Engineer: The target is a YlbF family regulator: MLGTGGVKVSLEKIYDMAVELGKAIAETEEFKDMKQSELAIMRNEDAAGLVEKLNNAKRGVERKKMLGELTEADAIEMGEIEKEVLSNQVVKQSFEANAMFNNFMQKISVKIRDGIREKSDHLV
The starting binder is a nanobody: QVQLVESGGGLVQAGGSLRLSCAASGSLSSFSAVGWYRQAPGKQRELVAVIDSDGTIDYADSVEGRSTISSDNAKNTVYLQLSSLKPEDTAVYYCNAAKFYFPFGGPLDRYWGQGTQVTVSS

Structure prediction before any mutation:
Amino acid sequence: MLGTGGVKVSLEKIYDMAVELGKAIAETEEFKDMKQSELAIMRNEDAAGLVEKLNNAKRGVERKKMLGELTEADAIEMGEIEKEVLSNQVVKQSFEANAMFNNFMQKISVKIRDGIREKSDHLV
Amino acid sequence: QVQLVESGGGLVQAGGSLRLSCAASGSLSSFSAVGWYRQAPGKQRELVAVIDSDGTIDYADSVEGRSTISSDNAKNTVYLQLSSLKPEDTAVYYCNAAKFYFPFGGPLDRYWGQGTQVTVSS
Repeated sequence: MLGTGGVKVSLEKIYDMAVELGKAIAETEEFKDMKQSELAIMRNEDAAGLVEKLNNAKRGVERKKMLGELTEADAIEMGEIEKEVLSNQVVKQSFEANAMFNNFMQKISVKIRDGIREKSDHLV
Repeated sequence: QVQLVESGGGLVQAGGSLRLSCAASGSLSSFSAVGWYRQAPGKQRELVAVIDSDGTIDYADSVEGRSTISSDNAKNTVYLQLSSLKPEDTAVYYCNAAKFYFPFGGPLDRYWGQGTQVTVSS
């Protein structure tokens, strides 16, 4: 039984805090850079086509992997597609912006976990 | 799974105007961006105008100042108003809906309509 020997925190308050966090995240340079990179992909038909090709190839590989049908030839083909895709600078910059945003979101998740741990440690 | 249907194309005199409409069979709000592309004969398809999910609008330089994109999410419809039309605006205009996987960032899926012809005569 988790110790709640003081003030109750309503679920509604927790949800309100999550919404406020989301609003703050949307104002970050990391989020704005990710959104701008998506527009850059849409402006460049060659870049958009390469991202779609990569997406389709990844789905194909995952299906074969789940069926136990993945071959060495499939892995070679996937590597060739990845090289082609990353040779496009618009795509490369977009993947970098998305990676930075994802790393930032991982740090947010860690901070939430730190808060849970800090509260739980004081209950001991 | 979403189907996009364009309308409003046709023959118009130079200097004239057209409003293109794109009706979606499903919710447009589930997409990262919706917009319009065009393709003239022998040319690569190019972006004309787009609205992203934040309401940010982007126009191609060739139509900026002569075009207005808008959406009506209640009707699942995107509009492109073109004015001061030029012969070089002659193309097939395609509606497009695009999805990036936020916050993951990654694969792009794009859905296209069949296209509507715009022909601008001098």
Where do they meet?

Analyst: On a helical surface, mainly target residues 31 to 59, with 94 to 98 alongside. Nonpolar target residues I41, M42, A48 and V51 lie among the charged E38, R43, E45, E52 and R59. The nanobody engages them through its framework and CDR loops, especially CDR3. Numbering is sequential along each chain, not an antibody scheme. All structures and binding changes here are computed predictions, not measurements.

Engineer: Call the best design so far the parent sequence. What do K99P and L108F do to it?

Analyst: They are predicted to weaken binding. In CDR3, L108 rests against target A48, V51 and E52, while K99 has no stable partner. Proline might distort the loop, but this design has no reliable pose, and either mutation could be responsible.

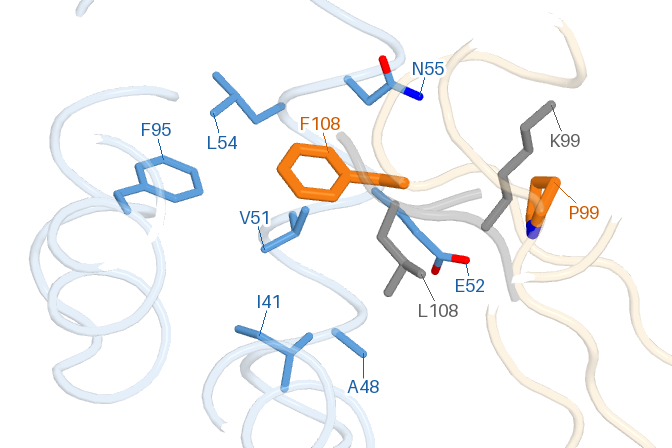
L108F and K99P are overlaid on the parent pose near target A48, V51 and E52, with old side chains gray, new ones orange and target residues blue. Each close-up shows one of several predicted models, with close polar atoms joined by dashes; some don't hold up in repeat predictions, and the text doesn't count them.

Engineer: What about F102Y with R110Q?

Analyst: This pair is predicted to weaken binding. In CDR3, F102 touches target M34 and F101, and R110 forms salt bridges with target E45 and E52. The new contacts are uncertain, but neutral glutamine cannot keep those bridges, and tyrosine adds a hydroxyl near nonpolar partners.

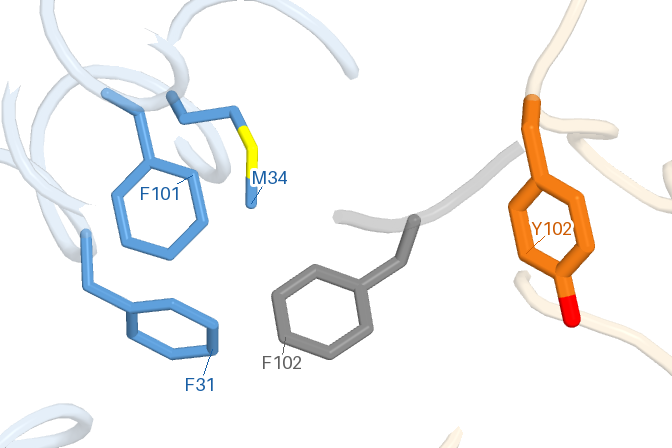
F102Y is overlaid on the parent pose beside target F31, M34 and F101.

Engineer: And S53T with L108A?

Analyst: Binding is predicted to weaken. S53 in CDR2 only grazes target K35, so the likelier cost is alanine covering less of target A48 and V51 than leucine does. No dependable structure confirms that.

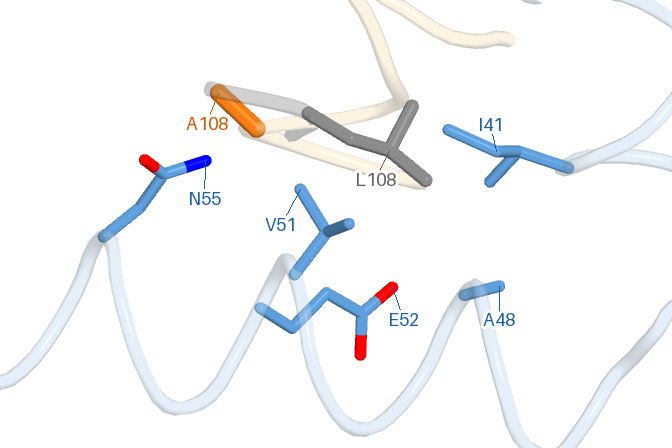
L108A is shown with target I41, A48, V51, E52 and N55.

Engineer: How do D58R and R110D fare?

Analyst: They are predicted to weaken binding. D58 in CDR2 pairs with target R43, and binder R110 with target E45 and E52. The design's placement is unresolved, but in the parent geometry both reversals would bring like charges together.

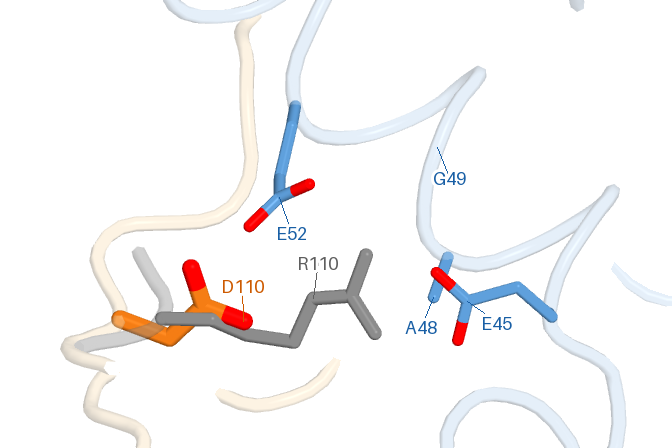
R110D is overlaid on the parent pose near target E45 and E52.

Engineer: What happens with T56L and R110P?

Analyst: The prediction is weaker binding. T56 in CDR2 has no lasting target contact. Proline at binder position 110 removes the charge facing target E45 and E52 and constrains a backbone that hydrogen-bonds to E52. Either might matter, though the resulting pose is unclear.

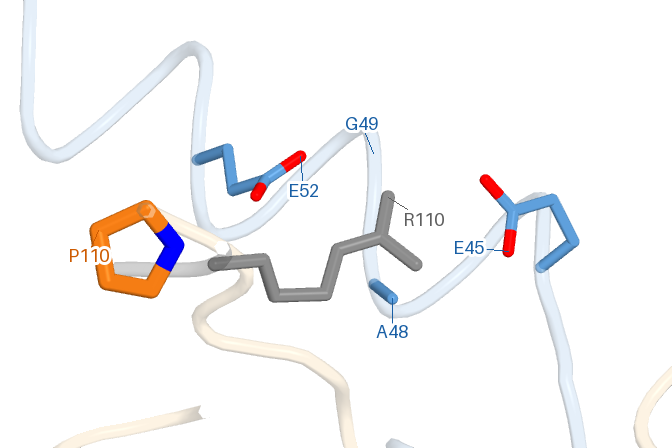
R110P is superimposed on the parent pose beside target E45, A48, G49 and E52.

Engineer: And P107A with R110G?

Analyst: These are predicted to weaken binding. P107 in CDR3 lies against target N55. With no trustworthy pose, I can only infer that removing its ring and introducing glycine loosens the loop, besides sacrificing the arginine's salt bridges.

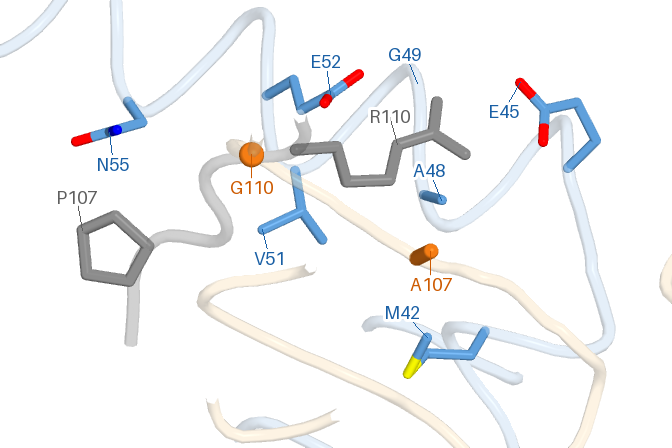
R110G and P107A are overlaid on the parent pose near target E45, E52 and N55.

Engineer: What do A33I and L108G give?

Analyst: A design predicted to bind more weakly, so the starting sequence remains the parent. A33 in CDR1 touches target M42. Where isoleucine would sit is uncertain, while glycine at binder position 108 leaves no side chain to cover target A48 and V51.

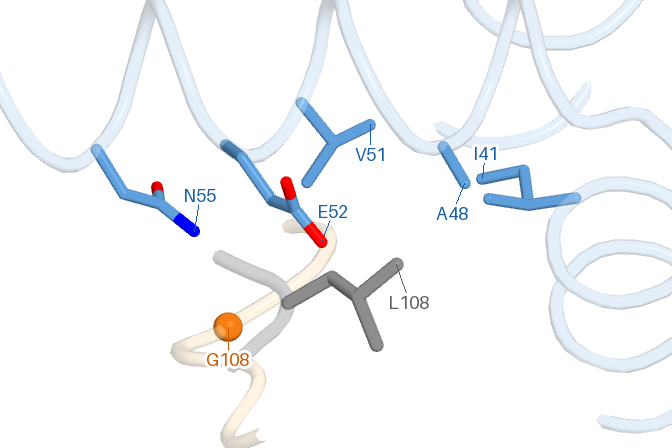
L108G appears with target A48, V51 and E52.

Engineer: What about Y101W with L108F?

Analyst: Together they are predicted to strengthen binding, and both enter the parent sequence. In CDR3, Y101 only brushes target R59, whereas W101 rests against target N98. Binder F108 keeps leucine's partners, reaches target I41 and adds a backbone hydrogen bond to target N55. Framework R45 gains a salt bridge with target E45, although binder D109 loses its hydrogen bond to N55.

The larger rings plausibly cover more surface. Since L108F also appears in the losing design with K99P, its companion matters, and it cannot take the credit alone.

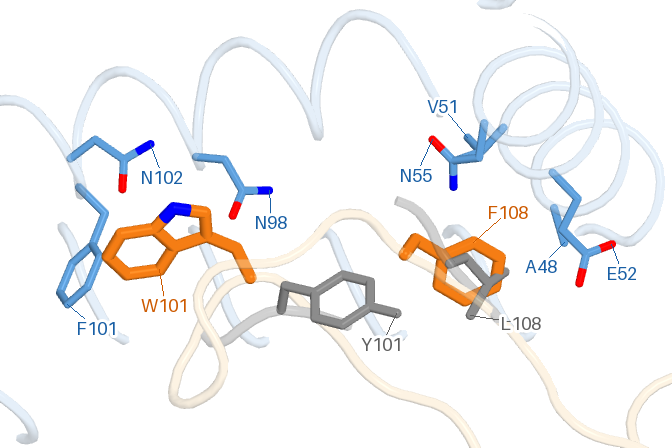
L108F and Y101W are shown with target A48, V51, N55 and N98.

Engineer: From that parent, how do F102Y and F108V fare?

Analyst: They are predicted to weaken binding. Binder F102 now sits among target F31, M34 and F101, where a hydroxyl may be unwelcome. Valine probably cannot span target I41 to V51 as F108 does, but the new arrangement is unreliable.

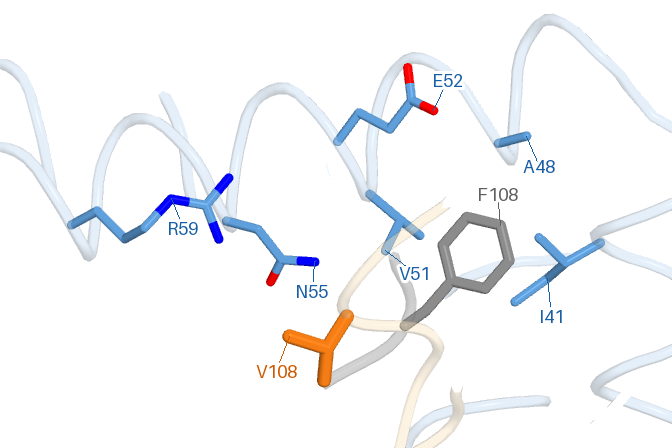
F108V is shown beside target I41, A48, V51 and E52.

Engineer: And S53Q with F100G?

Analyst: Weaker binding is predicted. Binder S53 hardly engages target K35, but F100 in CDR3 lies against target E38 and M42. Losing that ring is the likelier cause, although the complex cannot be placed with confidence.

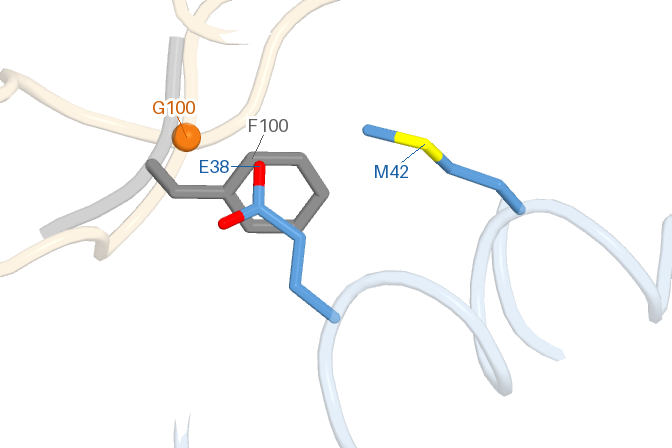
F100G appears beside target E38 and M42.

Engineer: What do A33Y and G106L do?

Analyst: They are predicted to strengthen binding, and both are carried forward. Where binder A33 touches only target M42, tyrosine also reaches target E38 and L39 and hydrogen-bonds to K35 and E38. A ring with a polar tip seems suited to this border between nonpolar and charged surface. In CDR3, L106 meets target V51 and F95, where glycine has no steady contact. Either mutation could supply the gain.

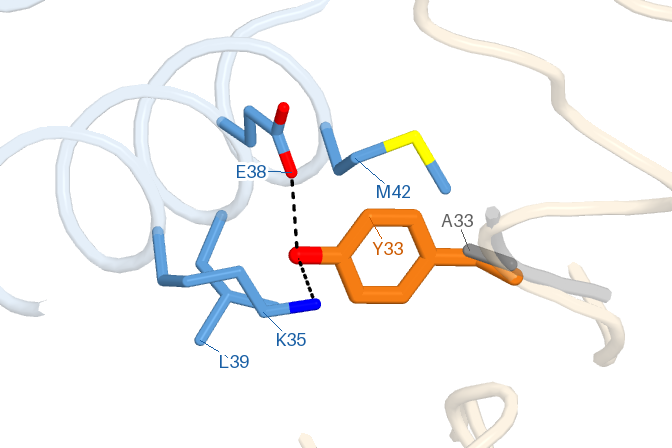
A33Y is shown with target K35, E38, L39 and M42.

Engineer: How about N96Y with F108M?

Analyst: That pair is predicted to weaken binding greatly. In CDR3, Y96 makes fuller contact with target M42 than asparagine does. Binder M108, however, keeps only target I41 and A48, losing V51, E52 and the backbone bond to N55. A flexible chain seems a poor substitute for the broad ring, though the tyrosine may also contribute.

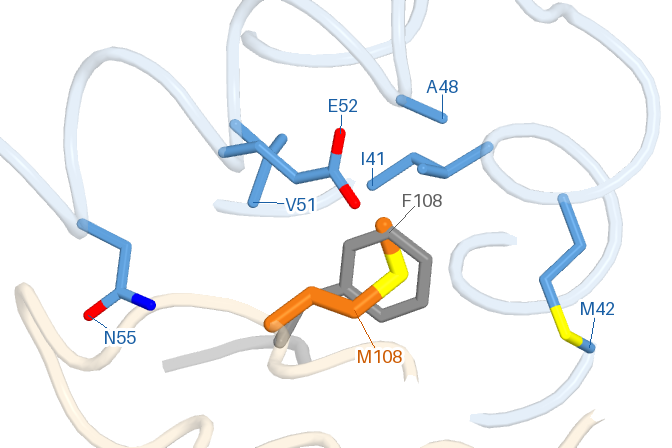
F108M appears among target I41, A48, V51, E52 and N55.

Engineer: And D52I with F102I?

Analyst: Binding is predicted to weaken. D52 in CDR2 forms a salt bridge with target K35, and isoleucine finds no replacement partner. Binder position 102 trades a marginal contact with target F101 for one with target N98. The binder also loses the Y33 hydrogen bond to target K35, the L47 contact with target R43 and the F100 contact with target M42, suggesting a disturbance that spreads.

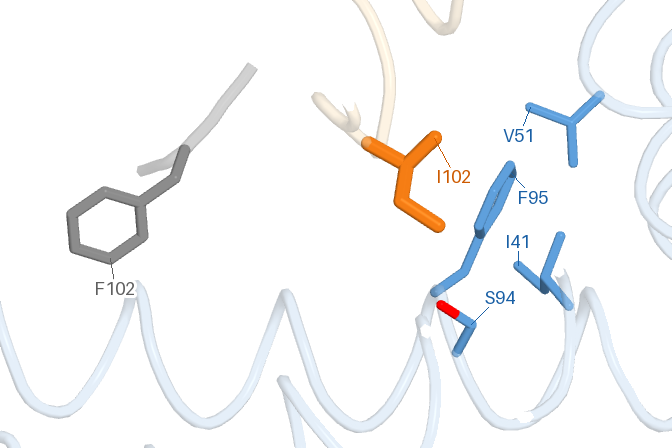
F102I is shown near target I41, V51, S94 and F95, with the parent binder overlaid on the new pose.

Engineer: What follows from F100V and F102V?

Analyst: They are predicted to weaken binding. Binder F100 covers target E38, I41 and M42, while F102 only skims target F101. Neither valine holds a target contact, and binder F108 loses target A48. Valine is probably too short to do the work of F100.

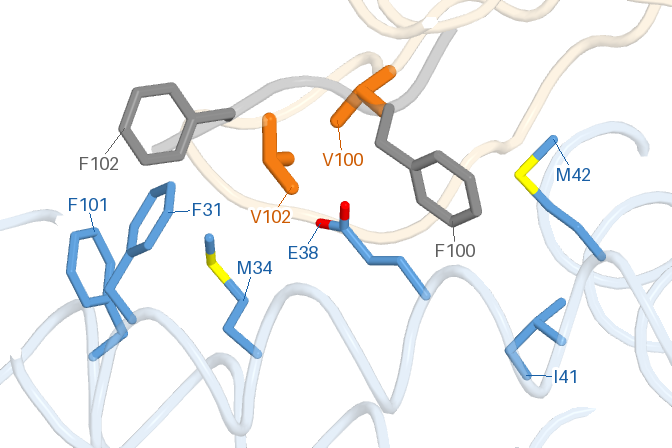
F100V and F102V appear with target M34, E38, I41, M42 and F101.

Engineer: What about Y33F with R110Y?

Analyst: These are predicted to weaken binding sharply. Phenylalanine lacks the hydroxyl that binder Y33 offers target K35 and E38, and tyrosine lacks the charge that binder R110 offers target E45 and E52. Losing both sets of polar contacts could explain the drop, but there is no credible pose to check.

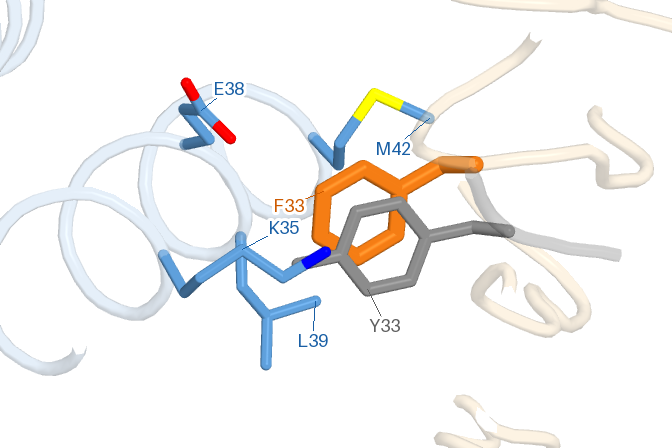
Y33F is shown beside target K35, E38, L39 and M42.

Engineer: And G105D with D109Q?

Analyst: They are predicted to strengthen binding greatly, and both join the parent sequence. In CDR3, G105 grazes target N98, while D105 has no stable partner. Q109 replaces aspartate's salt bridge to target R59 with a hydrogen bond. Those local changes do not explain the gain.

The pose shifts, however, and binder W101 gains contact with target M34 and E38, including a backbone hydrogen bond to E38. That may outweigh losing binder Q44's contact with target E45 and binder Y59's backbone bond to target R43. Which mutation drives the shift is unknown.

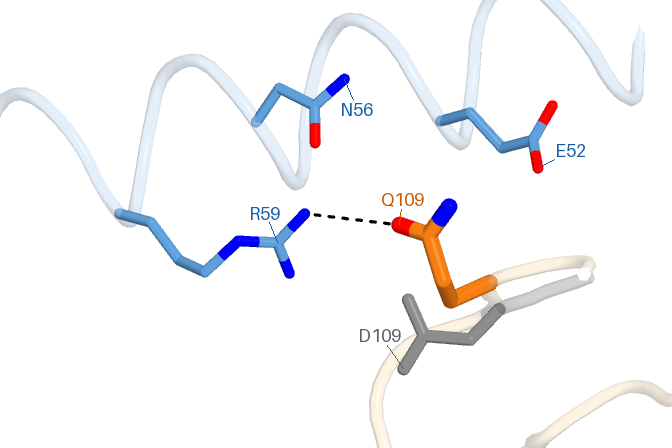
D109Q appears with target E52, N56 and R59.

Engineer: Which design is best overall?

Analyst: The one carrying A33Y, Y101W, G105D, G106L, L108F and D109Q. It is predicted to bind far more strongly than the start, with a confidently modelled interface.

Its sequence is: QVQLVESGGGLVQAGGSLRLSCAASGSLSSFSYVGWYRQAPGKQRELVAVIDSDGTIDYADSVEGRSTISSDNAKNTVYLQLSSLKPEDTAVYYCNAAKFWFPFDLPFQRYWGQGTQVTVSS

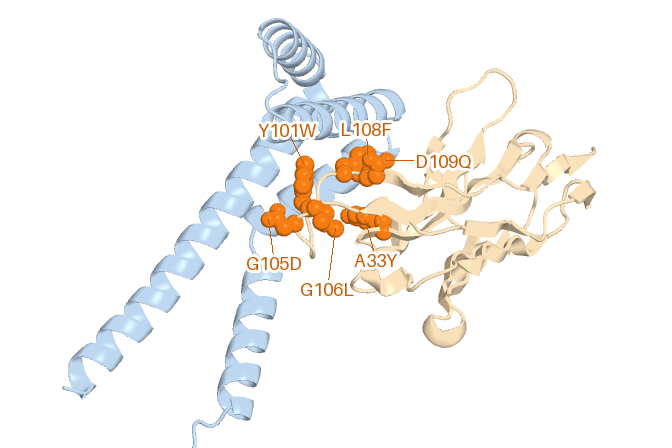
The whole final complex shows the target in pale blue and the binder in pale orange, with side chains that differ from the start as orange spheres.

Engineer: What does this target want from a binder?

Analyst: The predictions favor large aromatics in CDR3: F100 over target I41 and M42, W101 between target M34 and F95, F102 beside target F31 and M34, and F108 across target I41, A48 and V51. In CDR1, they favor Y33, combining nonpolar contact with hydrogen bonds to target K35 and E38.

Around that core they favor complementary charges: binder D52 with target K35, binder D58 with target R43, binder R45 with target E45, and binder R110 with target E45 and E52. Framework Y37 and Q44 add hydrogen bonds, and neutral Q109 suffices opposite target R59. Binder D105 and L106 arrive with gains but have no clear contact in the final pose.

The predictions argue against shrinking the CDR3 aromatics, reversing paired charges, replacing binder R110, or adding proline or glycine to that loop. Because the mutations come in pairs, each single-position preference remains an inference.